Engineer: The target is Gamma-glutamylcyclotransferase AIG2-like domain-containing protein, from Bowmanella.

Target sequence: MSGHTLYFAYGSNMSQARLAARIPSASKLIAAELMGFVLAFNKPGMDGSAKGNLLRTGNPIDSVWGVVYQIDSAALPLLDRIEGDGYIRRTVAVYLDDIRLEVQTYLATQVQTDLKPFTWYKRHVLTGARENSLPAAHIRYISSVKAIKDPKLPRHNMEVGLYHDGTETPLVNSLAPARASVGF

Starting binder: FDEEKFLEFLEKALQKQIERLEEAKKAGEKDMERVFNKALLELLFAVVKYMKAQGVGEDPESKKFHAFAQKELLKALNELRKFYEELMA

Co-folded model of the target and the binder:
């Protein structure tokens, strides 16, 4: 147990290719459900787009599906830096059926509702959701979120280049640079 | 990838954690919830270690095996939870 941390990804880090390029020690465990929250795209990114966030509603019918990873605890400061000052790390409880796990996750420190995610960011989220077989209703919700094209084409091409030919299968990690783009 | 071999490994890993719970209960352990949480984590981490040792990567064949392993792991975790609930009843 010592030296390992459980991390719950609900946004672009649900794509294992994206997370592994950033945190090499990350190992995917299993999909899990966070009760009493909804997934929103209302965290402002430095690039002017929206990123994912968890909004607490307190309503037990609301939930967010995500992926639990095992990471080296020594990698937490790096993950904190990659997420940036717009997020703060918090402990939450997620569920595998009736099994409760305490995990680390990231919540936005500020909310802005008039932004849209870039299409490449939404693609990371969908790729992660699909490769982890999240419930169809959750995938449909993510698919329904309006996204806009990143005006900086080189950034767009770099981000989508992780997914050769539009498949959910990632390219080998050697071609996916560990560059943290702002707005995880 | 060898699904039968994985199931044999998983059964042994689960049985080890069941025995951990039984031994702690017989020894009069005061914080059985902590012991149970450790047992859950040990089972999860054992599967991660196994998958790494088998060379499971990101290719389509690895993804299929990973999906199989996750389903079976969830069953094993539920069996451990049910055993714990019966032990503490």
């Amino acid at each position: 147990m010592s030296g390992h941390t459980l991390y719950f990804a609900y946004g672009s880090n649900m794509s294992q290719a994206r997370l592994a390029a950033r945190i090499p020690s990350a190992s995917k465990l299993i999909a899990a459900e966070l009760m009493g929250f909804v997934l929103a795209f209302n965290k402002p990114g430095m690039d002017g787009s929206a990123k994912g966030n968890l909004l607490r509603t307190g309503n037990p019918i609301d939930s967010v599906w995500g992926v639990v990873y095992q990471i080296d605890s020594a990698a937490l400061p790096l993950l904190d830096r990659i997420e940036g000052d717009g997020y703060i790390r918090r402990t939450v409880a997620v569920y595998l059926d009736d099994i409760r796990l305490e995990v680390q996750t990231y919540l936005a420190t500020q909310v802005q509702t008039d932004l849209k995610p870039f299409t490449w960011y939404k693609r990371h989220v969908l790729t992660g959701a699909r490769e982890n077989s999240l419930p169809a209703a959750h995938i449909r919700y993510i698919s329904s979120v309006k996204a806009i094209k990143d005006p900086k084409l080189p950034r767009h091409n770099m981000e989508v280049g992780l997914y050769h030919d539009g498949t959910e299968t990632p390219l080998v990690n050697s071609l996916a640079p560990a560059r943290a783009s702002v707005g995880f | 990838f060898d699904e039968e071999k994985f199931l044999e490994f998983l059964e042994k890993a689960l049985q080890k954690q069941i025995e951990r719970l039984e031994e702690a209960k017989k020894a009069g352990e005061k914080d059985m919830e902590r012991v149970f949480n450790k047992a859950l984590l040990e089972l999860l981490f054992a599967v991660v270690k196994y998958m790494k040792a088998q060379g499971v990567g990101e290719d389509p064949e690895s993804k299929k095996f990973h999906a199989f392993a996750q389903k079976e792991l969830l069953k094993a975790l539920n069996e451990l939870r049910k055993f714990y609930e019966e032990l503490m009843a």

Analyst: Every structure here is a computed model, and every binding outcome is predicted from those models rather than measured.

Engineer: Leu44, on the binder's second helix, rests against target Leu101. What does p.Leu44Asp do?

Analyst: The variant is predicted to bind worse than the start. It has no reliable pose, but a carboxylate probably pays to shed its water beside a nonpolar leucine.

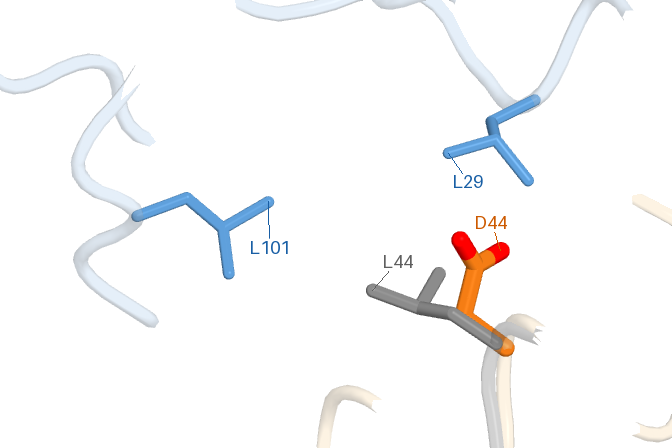
Binder p.Leu44Asp is overlaid on the earlier pose, with the old side chain gray, the new one orange, and target Leu29 and Leu101 blue. Here and below, any dashes link polar atoms that lie close in one sampled model; some don't hold up in repeat predictions, and the text doesn't count them.

Engineer: Binder Glu42 touches target Met1, while Arg81, on the third helix, meets target Ile99 and forms a salt bridge with Asp98. What about p.Glu42Tyr with p.Arg81Gly?

Analyst: Predicted binding is worse, and the placement is uncertain. Glycine cannot make that bridge and may loosen the helix, though either mutation could be responsible.

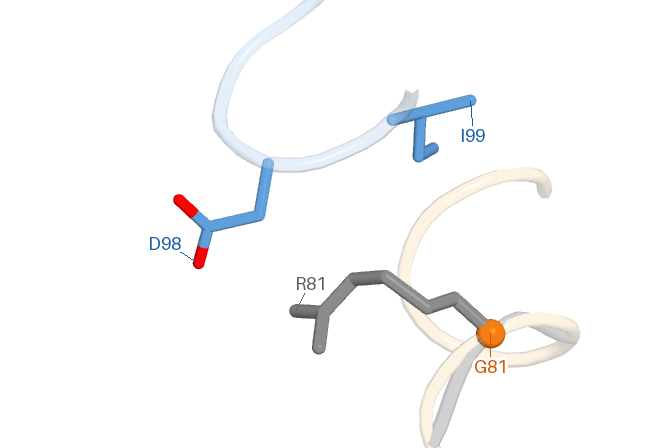
Binder p.Arg81Gly is overlaid on the earlier pose beside target Asp98 and Ile99.

Engineer: Suppose the leucine facing target Leu101 takes a positive charge, through p.Leu44Arg?

Analyst: This is also predicted to bind worse, with no dependable contacts to read. Since both charges fare poorly, the site probably prefers a nonpolar side chain.

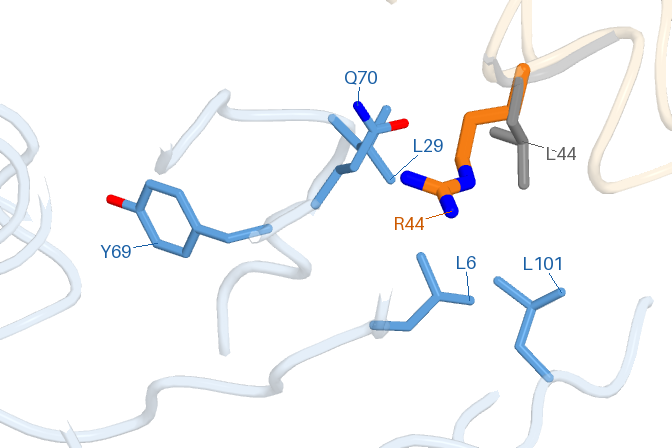
Binder p.Leu44Arg is superimposed on the earlier pose near target Leu6, Leu29 and Leu101.

Engineer: Phe45, on the binder's second helix, lies against target Met1, His4, Leu6 and Gln70. How does p.Phe45Gln fare?

Analyst: It is expected to bind worse. The pose is unresolved, but a polar amide is probably a poor substitute for a broad ring covering that patch.

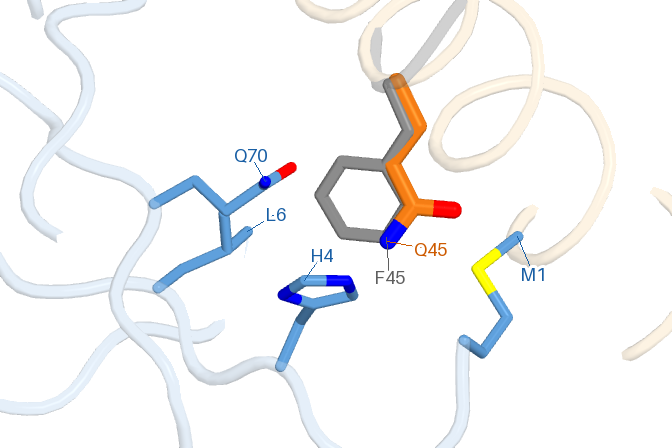
Binder p.Phe45Gln is laid onto the earlier pose with target Met1, His4, Leu6 and Gln70.

Engineer: One turn along, binder Val48 touches target Leu29 and Gln70. What happens with p.Val48His?

Analyst: The prediction is worse binding, without a settled arrangement. Histidine may be too bulky or too polar for the space valine fills against these strands.

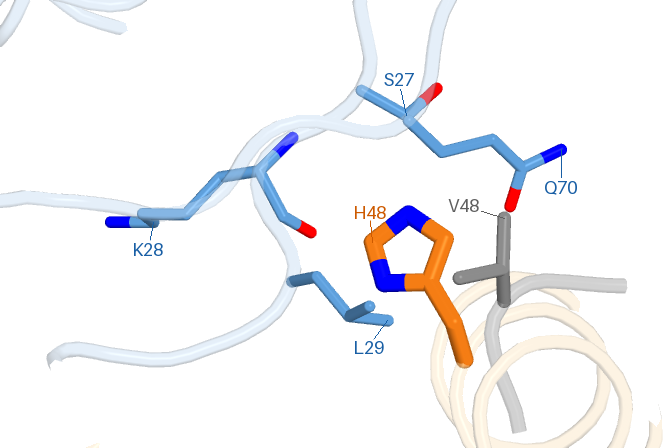
Binder p.Val48His appears with target Ser27, Lys28, Leu29 and Gln70.

Engineer: And p.Phe45Lys, replacing the ring that covers target His4 and Leu6?

Analyst: That variant is predicted to bind worse and cannot be placed reliably. Lysine, like glutamine, is flexible with a polar tip, which suggests this patch needs a broad nonpolar partner.

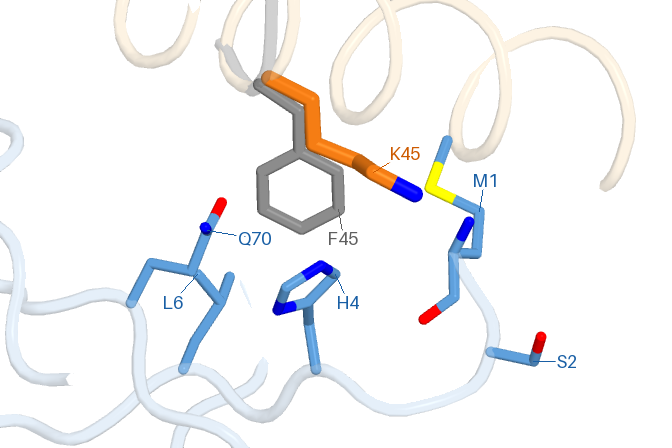
Binder p.Phe45Lys is overlaid on the earlier pose near target Met1, His4, Leu6 and Gln70.

Engineer: Binder Glu42 contacts target Met1, and the binder's own Gln70, on the third helix, hydrogen-bonds to the backbone of target Leu29. What of p.Glu42Asp with p.Gln70Leu?

Analyst: Predicted binding is about the same, so the start remains the running best. Asp42 has no lasting contact, and Leu70 leans on target Ile30. Binder Leu44 loses target Leu101, and Phe45 loses target His4. The new nonpolar contact may offset the losses.

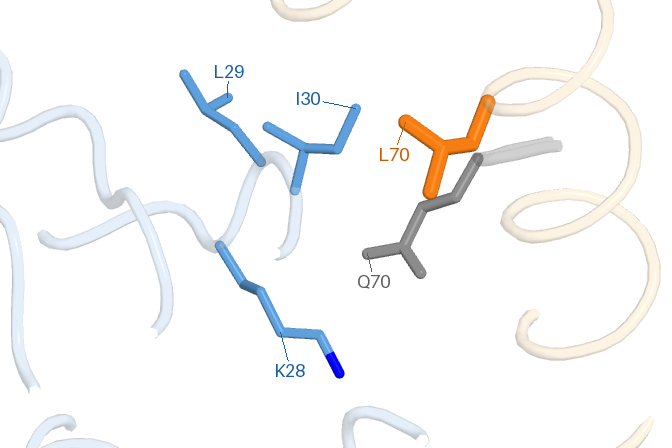
Binder p.Gln70Leu is shown beside target Lys28, Leu29 and Ile30.

Engineer: What if the glutamate beside target Met1 changes alone, through p.Glu42Lys?

Analyst: Binding is predicted to be worse, and no trustworthy pose shows why. Aspartate is tolerated in the paired variant, so reversing the charge may be the problem.

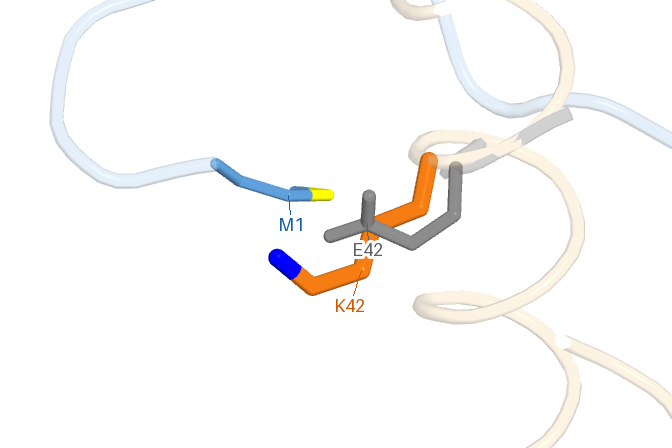
Binder p.Glu42Lys is shown with target Met1.

Engineer: Asn78, on the binder's third helix, hydrogen-bonds to Asp97 in a target loop. What does p.Asn78Arg give?

Analyst: It is predicted to bind far better and becomes the running best. Arg78 forms a salt bridge with target Asp97. Its long, positive side chain likely suits a loop carrying adjacent aspartates, adding charge attraction to hydrogen bonding.

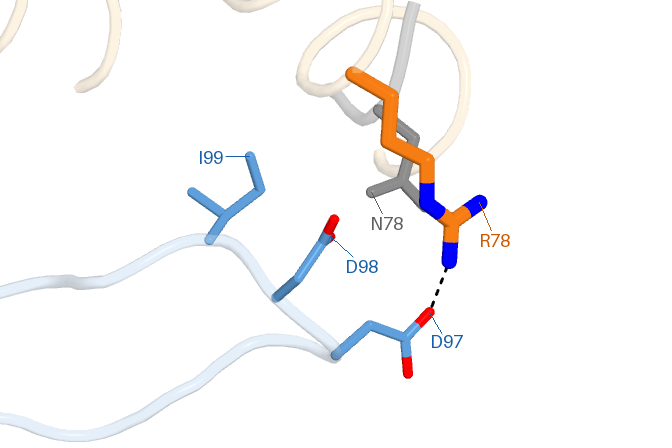
Binder p.Asn78Arg appears with target Asp97, Asp98 and Ile99.

Engineer: Lys49, on the binder's second helix, has no consistent target contact. How does p.Lys49Asp compare?

Analyst: The prediction is essentially unchanged, and the mutation is not kept. Asp49 only grazes target His4 and Gln70, while binder Leu77 picks up target Ile99. Position 49 seems too peripheral for its charge to matter much.

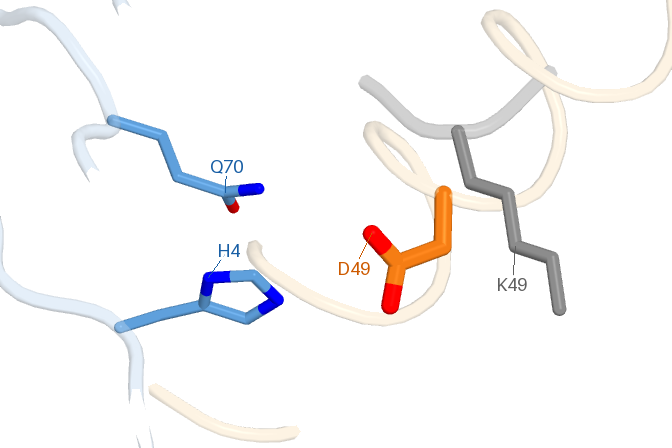
Binder p.Lys49Asp is drawn with target His4 and Gln70.

Engineer: Binder Leu40, also on the second helix, sits against target Ile99. What about p.Leu40Phe?

Analyst: Far worse binding is predicted, with no convincing pose. Both residues are nonpolar, so the ring's size or rigid shape probably fits poorly against this strand.

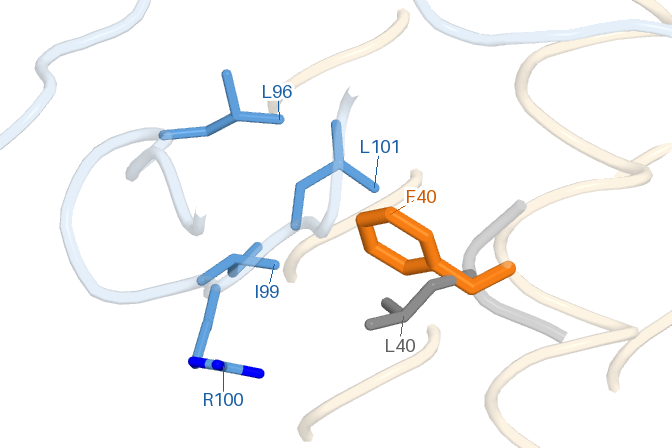
Binder p.Leu40Phe is shown with target Leu96, Ile99, Arg100 and Leu101.

Engineer: Binder Arg81 now touches target Ile99 and holds Asp98 through a salt bridge and a backbone hydrogen bond. What follows from p.Arg81Glu?

Analyst: The variant is predicted to bind worse. Glu81 puts a negative charge near target Asp98, which likely repels it. Binder Leu40 also loses target Ile99, and binder His66 loses its hydrogen bond to the backbone of target Lys28.

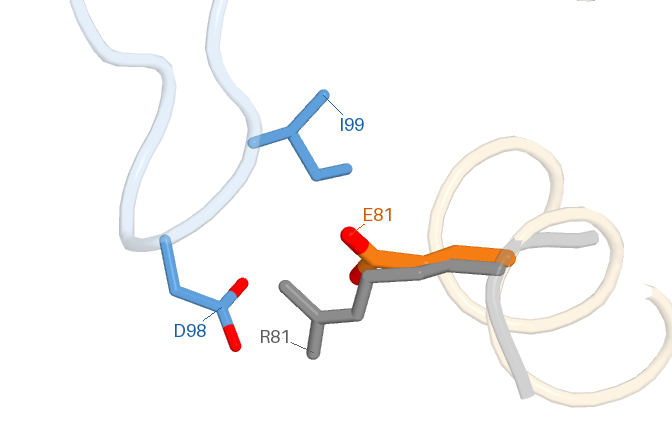
Binder p.Arg81Glu appears beside target Asp98 and Ile99.

Engineer: Binder Gln70 hydrogen-bonds to the backbone of target Leu29 and touches Ile30. How does p.Gln70Val do?

Analyst: It is predicted to bind better and joins Arg78 in the running best. Val70 gives up the hydrogen bond but stays against target Ile30. Binder Leu40 shifts from target Ile99 to Leu101, Leu44 trades target Leu101 for Leu6, Leu77 gains target Ile99, and His66 stops resting on target Lys28. A compact nonpolar residue may let the helices settle more favorably.

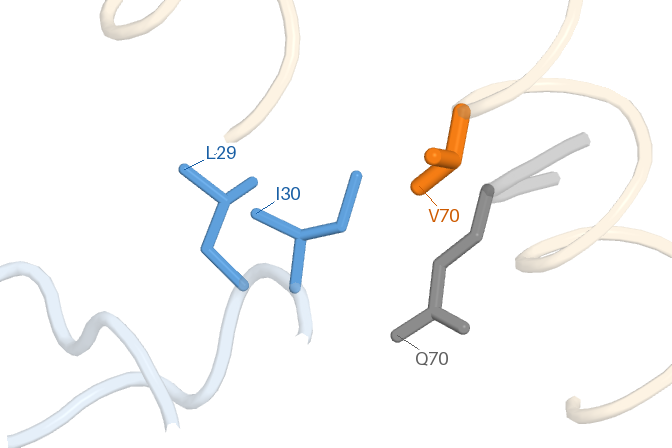
Binder p.Gln70Val is drawn with target Leu29 and Ile30.

Engineer: Binder Leu44 now meets target Leu6 and Leu29, and Val48 meets target Gln70. What about p.Leu44Met with p.Val48Glu?

Analyst: Together they are predicted to bind far worse. Met44 contacts target Leu29, Leu96 and Leu101, while Glu48 hydrogen-bonds to target Ser27 and lies on Leu29. Binder Arg81 gains target Ile99, and Phe45 loses target Ser2. A charge against leucine could be costly, as could methionine's length, but their effects cannot be separated.

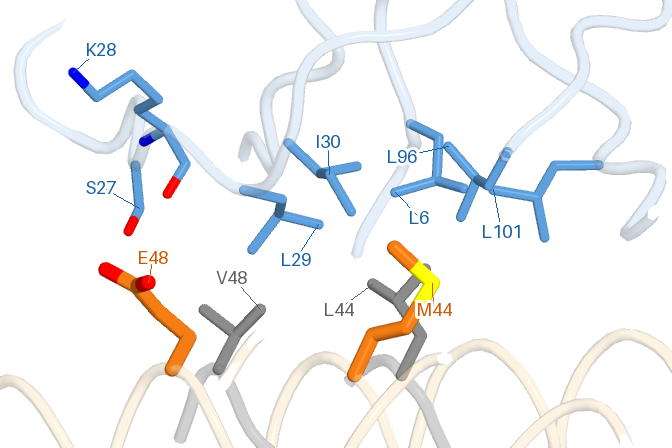
Binder p.Leu44Met and p.Val48Glu appear with target Ser27, Leu29, Leu96 and Leu101.

Engineer: With binder Leu44 on target Leu6 and Leu29, and third-helix Leu74 on target Leu96, what do p.Leu44Phe and p.Leu74Phe do?

Analyst: Predicted binding is far worse. Phe44 reaches target Leu29, Leu96 and Leu101, and Phe74 reaches target Ile30, Leu96 and Asp97. The contacts alone don't explain the result, though two rings might crowd the space around target Leu96.

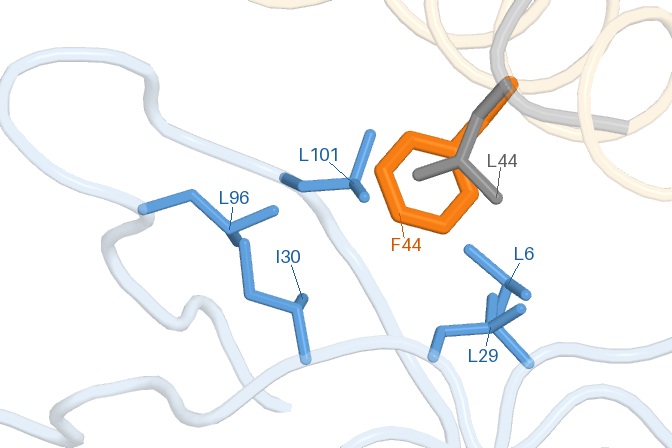
Binder p.Leu44Phe is shown among target Leu6, Leu29, Leu96 and Leu101.

Engineer: Leu41, on the binder's second helix, rests on target Leu6. What is the effect of p.Leu41Ala?

Analyst: Better binding is predicted, so Ala41 is carried forward. It only brushes target Leu6 and Leu101, but binder Asn37 now lies against target Glu102 and hydrogen-bonds to it, and Glu42 hydrogen-bonds to target Ser2. Removing bulk may let these polar neighbors reach their partners.

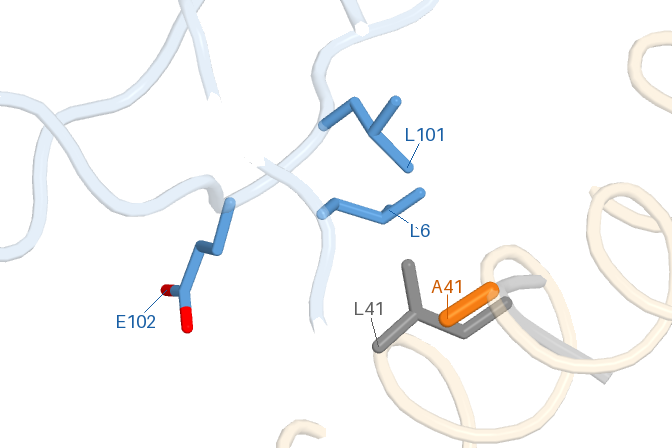
Binder p.Leu41Ala appears with target Leu6, Leu101 and Glu102.

Engineer: Binder Leu44 still touches target Leu6 and Leu29, and third-helix Leu77 touches target Ile99. How about p.Leu44Ala with p.Leu77Tyr?

Analyst: This variant is predicted to bind better, and both mutations enter the running best. Ala44 keeps target Leu29, and Tyr77 spans target Leu96 and Ile99, while binder Arg81 loses its contact with Ile99. Alanine may ease crowding as the ring covers more nonpolar surface, but neither can be credited alone.

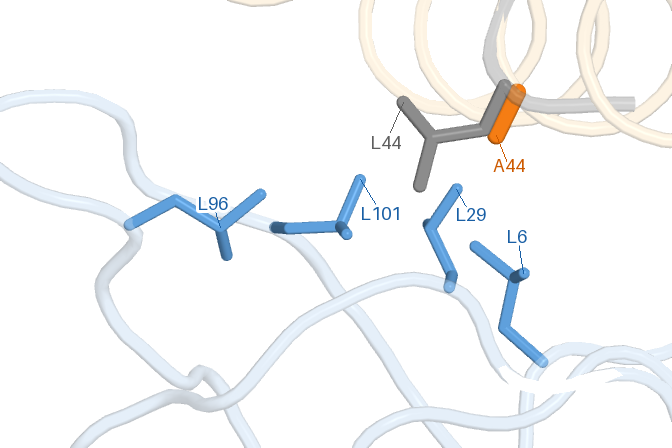
Binder p.Leu44Ala is drawn among target Leu6, Leu29, Leu96 and Leu101.

Engineer: Binder Leu40 lies on target Leu101, and Val70 on target Ile30. What comes of p.Leu40Phe with p.Val70Leu?

Analyst: The pair is predicted to bind far worse, and its placement is unclear. Phe40 is the likelier cause, given its earlier result alone, although Leu70 may contribute.

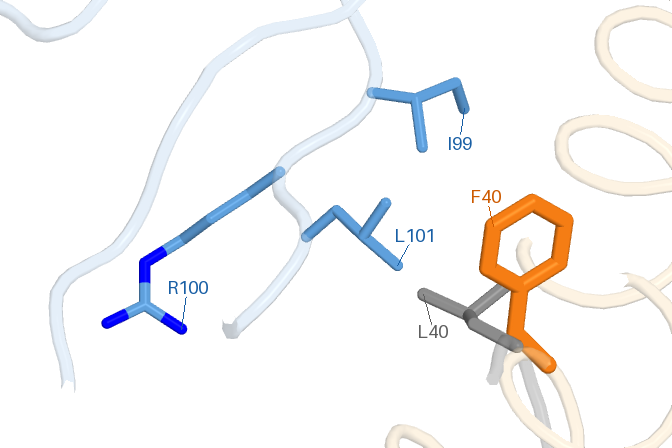
Binder p.Leu40Phe is overlaid on the earlier pose near target Ile99, Arg100 and Leu101.

Engineer: Which design is best overall?

Analyst: The one carrying p.Leu41Ala, p.Leu44Ala, p.Gln70Val, p.Leu77Tyr and p.Asn78Arg. It is predicted to bind far better than the start, with a confidently modeled interface.

Final binder: FDEEKFLEFLEKALQKQIERLEEAKKAGEKDMERVFNKALAELAFAVVKYMKAQGVGEDPESKKFHAFAVKELLKAYRELRKFYEELMA

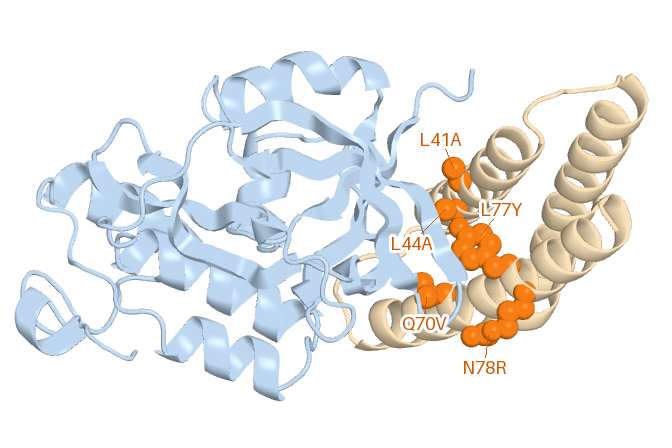
The whole final complex shows the target in pale blue and the binder in pale orange, with side chains that differ from the start as orange spheres.

Engineer: What does this target want from a binder?

Analyst: The predictions favor positive charge facing the target's Asp97 and Asp98 loop, supplied by binder Arg78 and Arg81. Along the target's strands, they favor nonpolar surfaces of suitable size. Binder Phe45 covers the patch around target His4 and Leu6, Leu40 meets target Leu101, Val48 meets target Gln70, and Val70 meets target Ile30. Binder Leu74 and Tyr77 share target Leu96.

Alanine is favored at binder positions 41 and 44, though Ala44 and Tyr77 are supported only as a pair. Hydrogen bonds complete the modeled interface, from binder Asn37, Glu42, Lys52 and His66 to target Glu102, Ser2, Ser27 and the Leu29 backbone, respectively.

On the binder, the predictions disfavor charge at 44, glutamine or lysine at 45, histidine at 48, phenylalanine at 40, and charge reversal at 42 or 81. Methionine and phenylalanine at 44, glutamate at 48 and phenylalanine at 74 are also suspect, though that evidence comes only from paired mutations.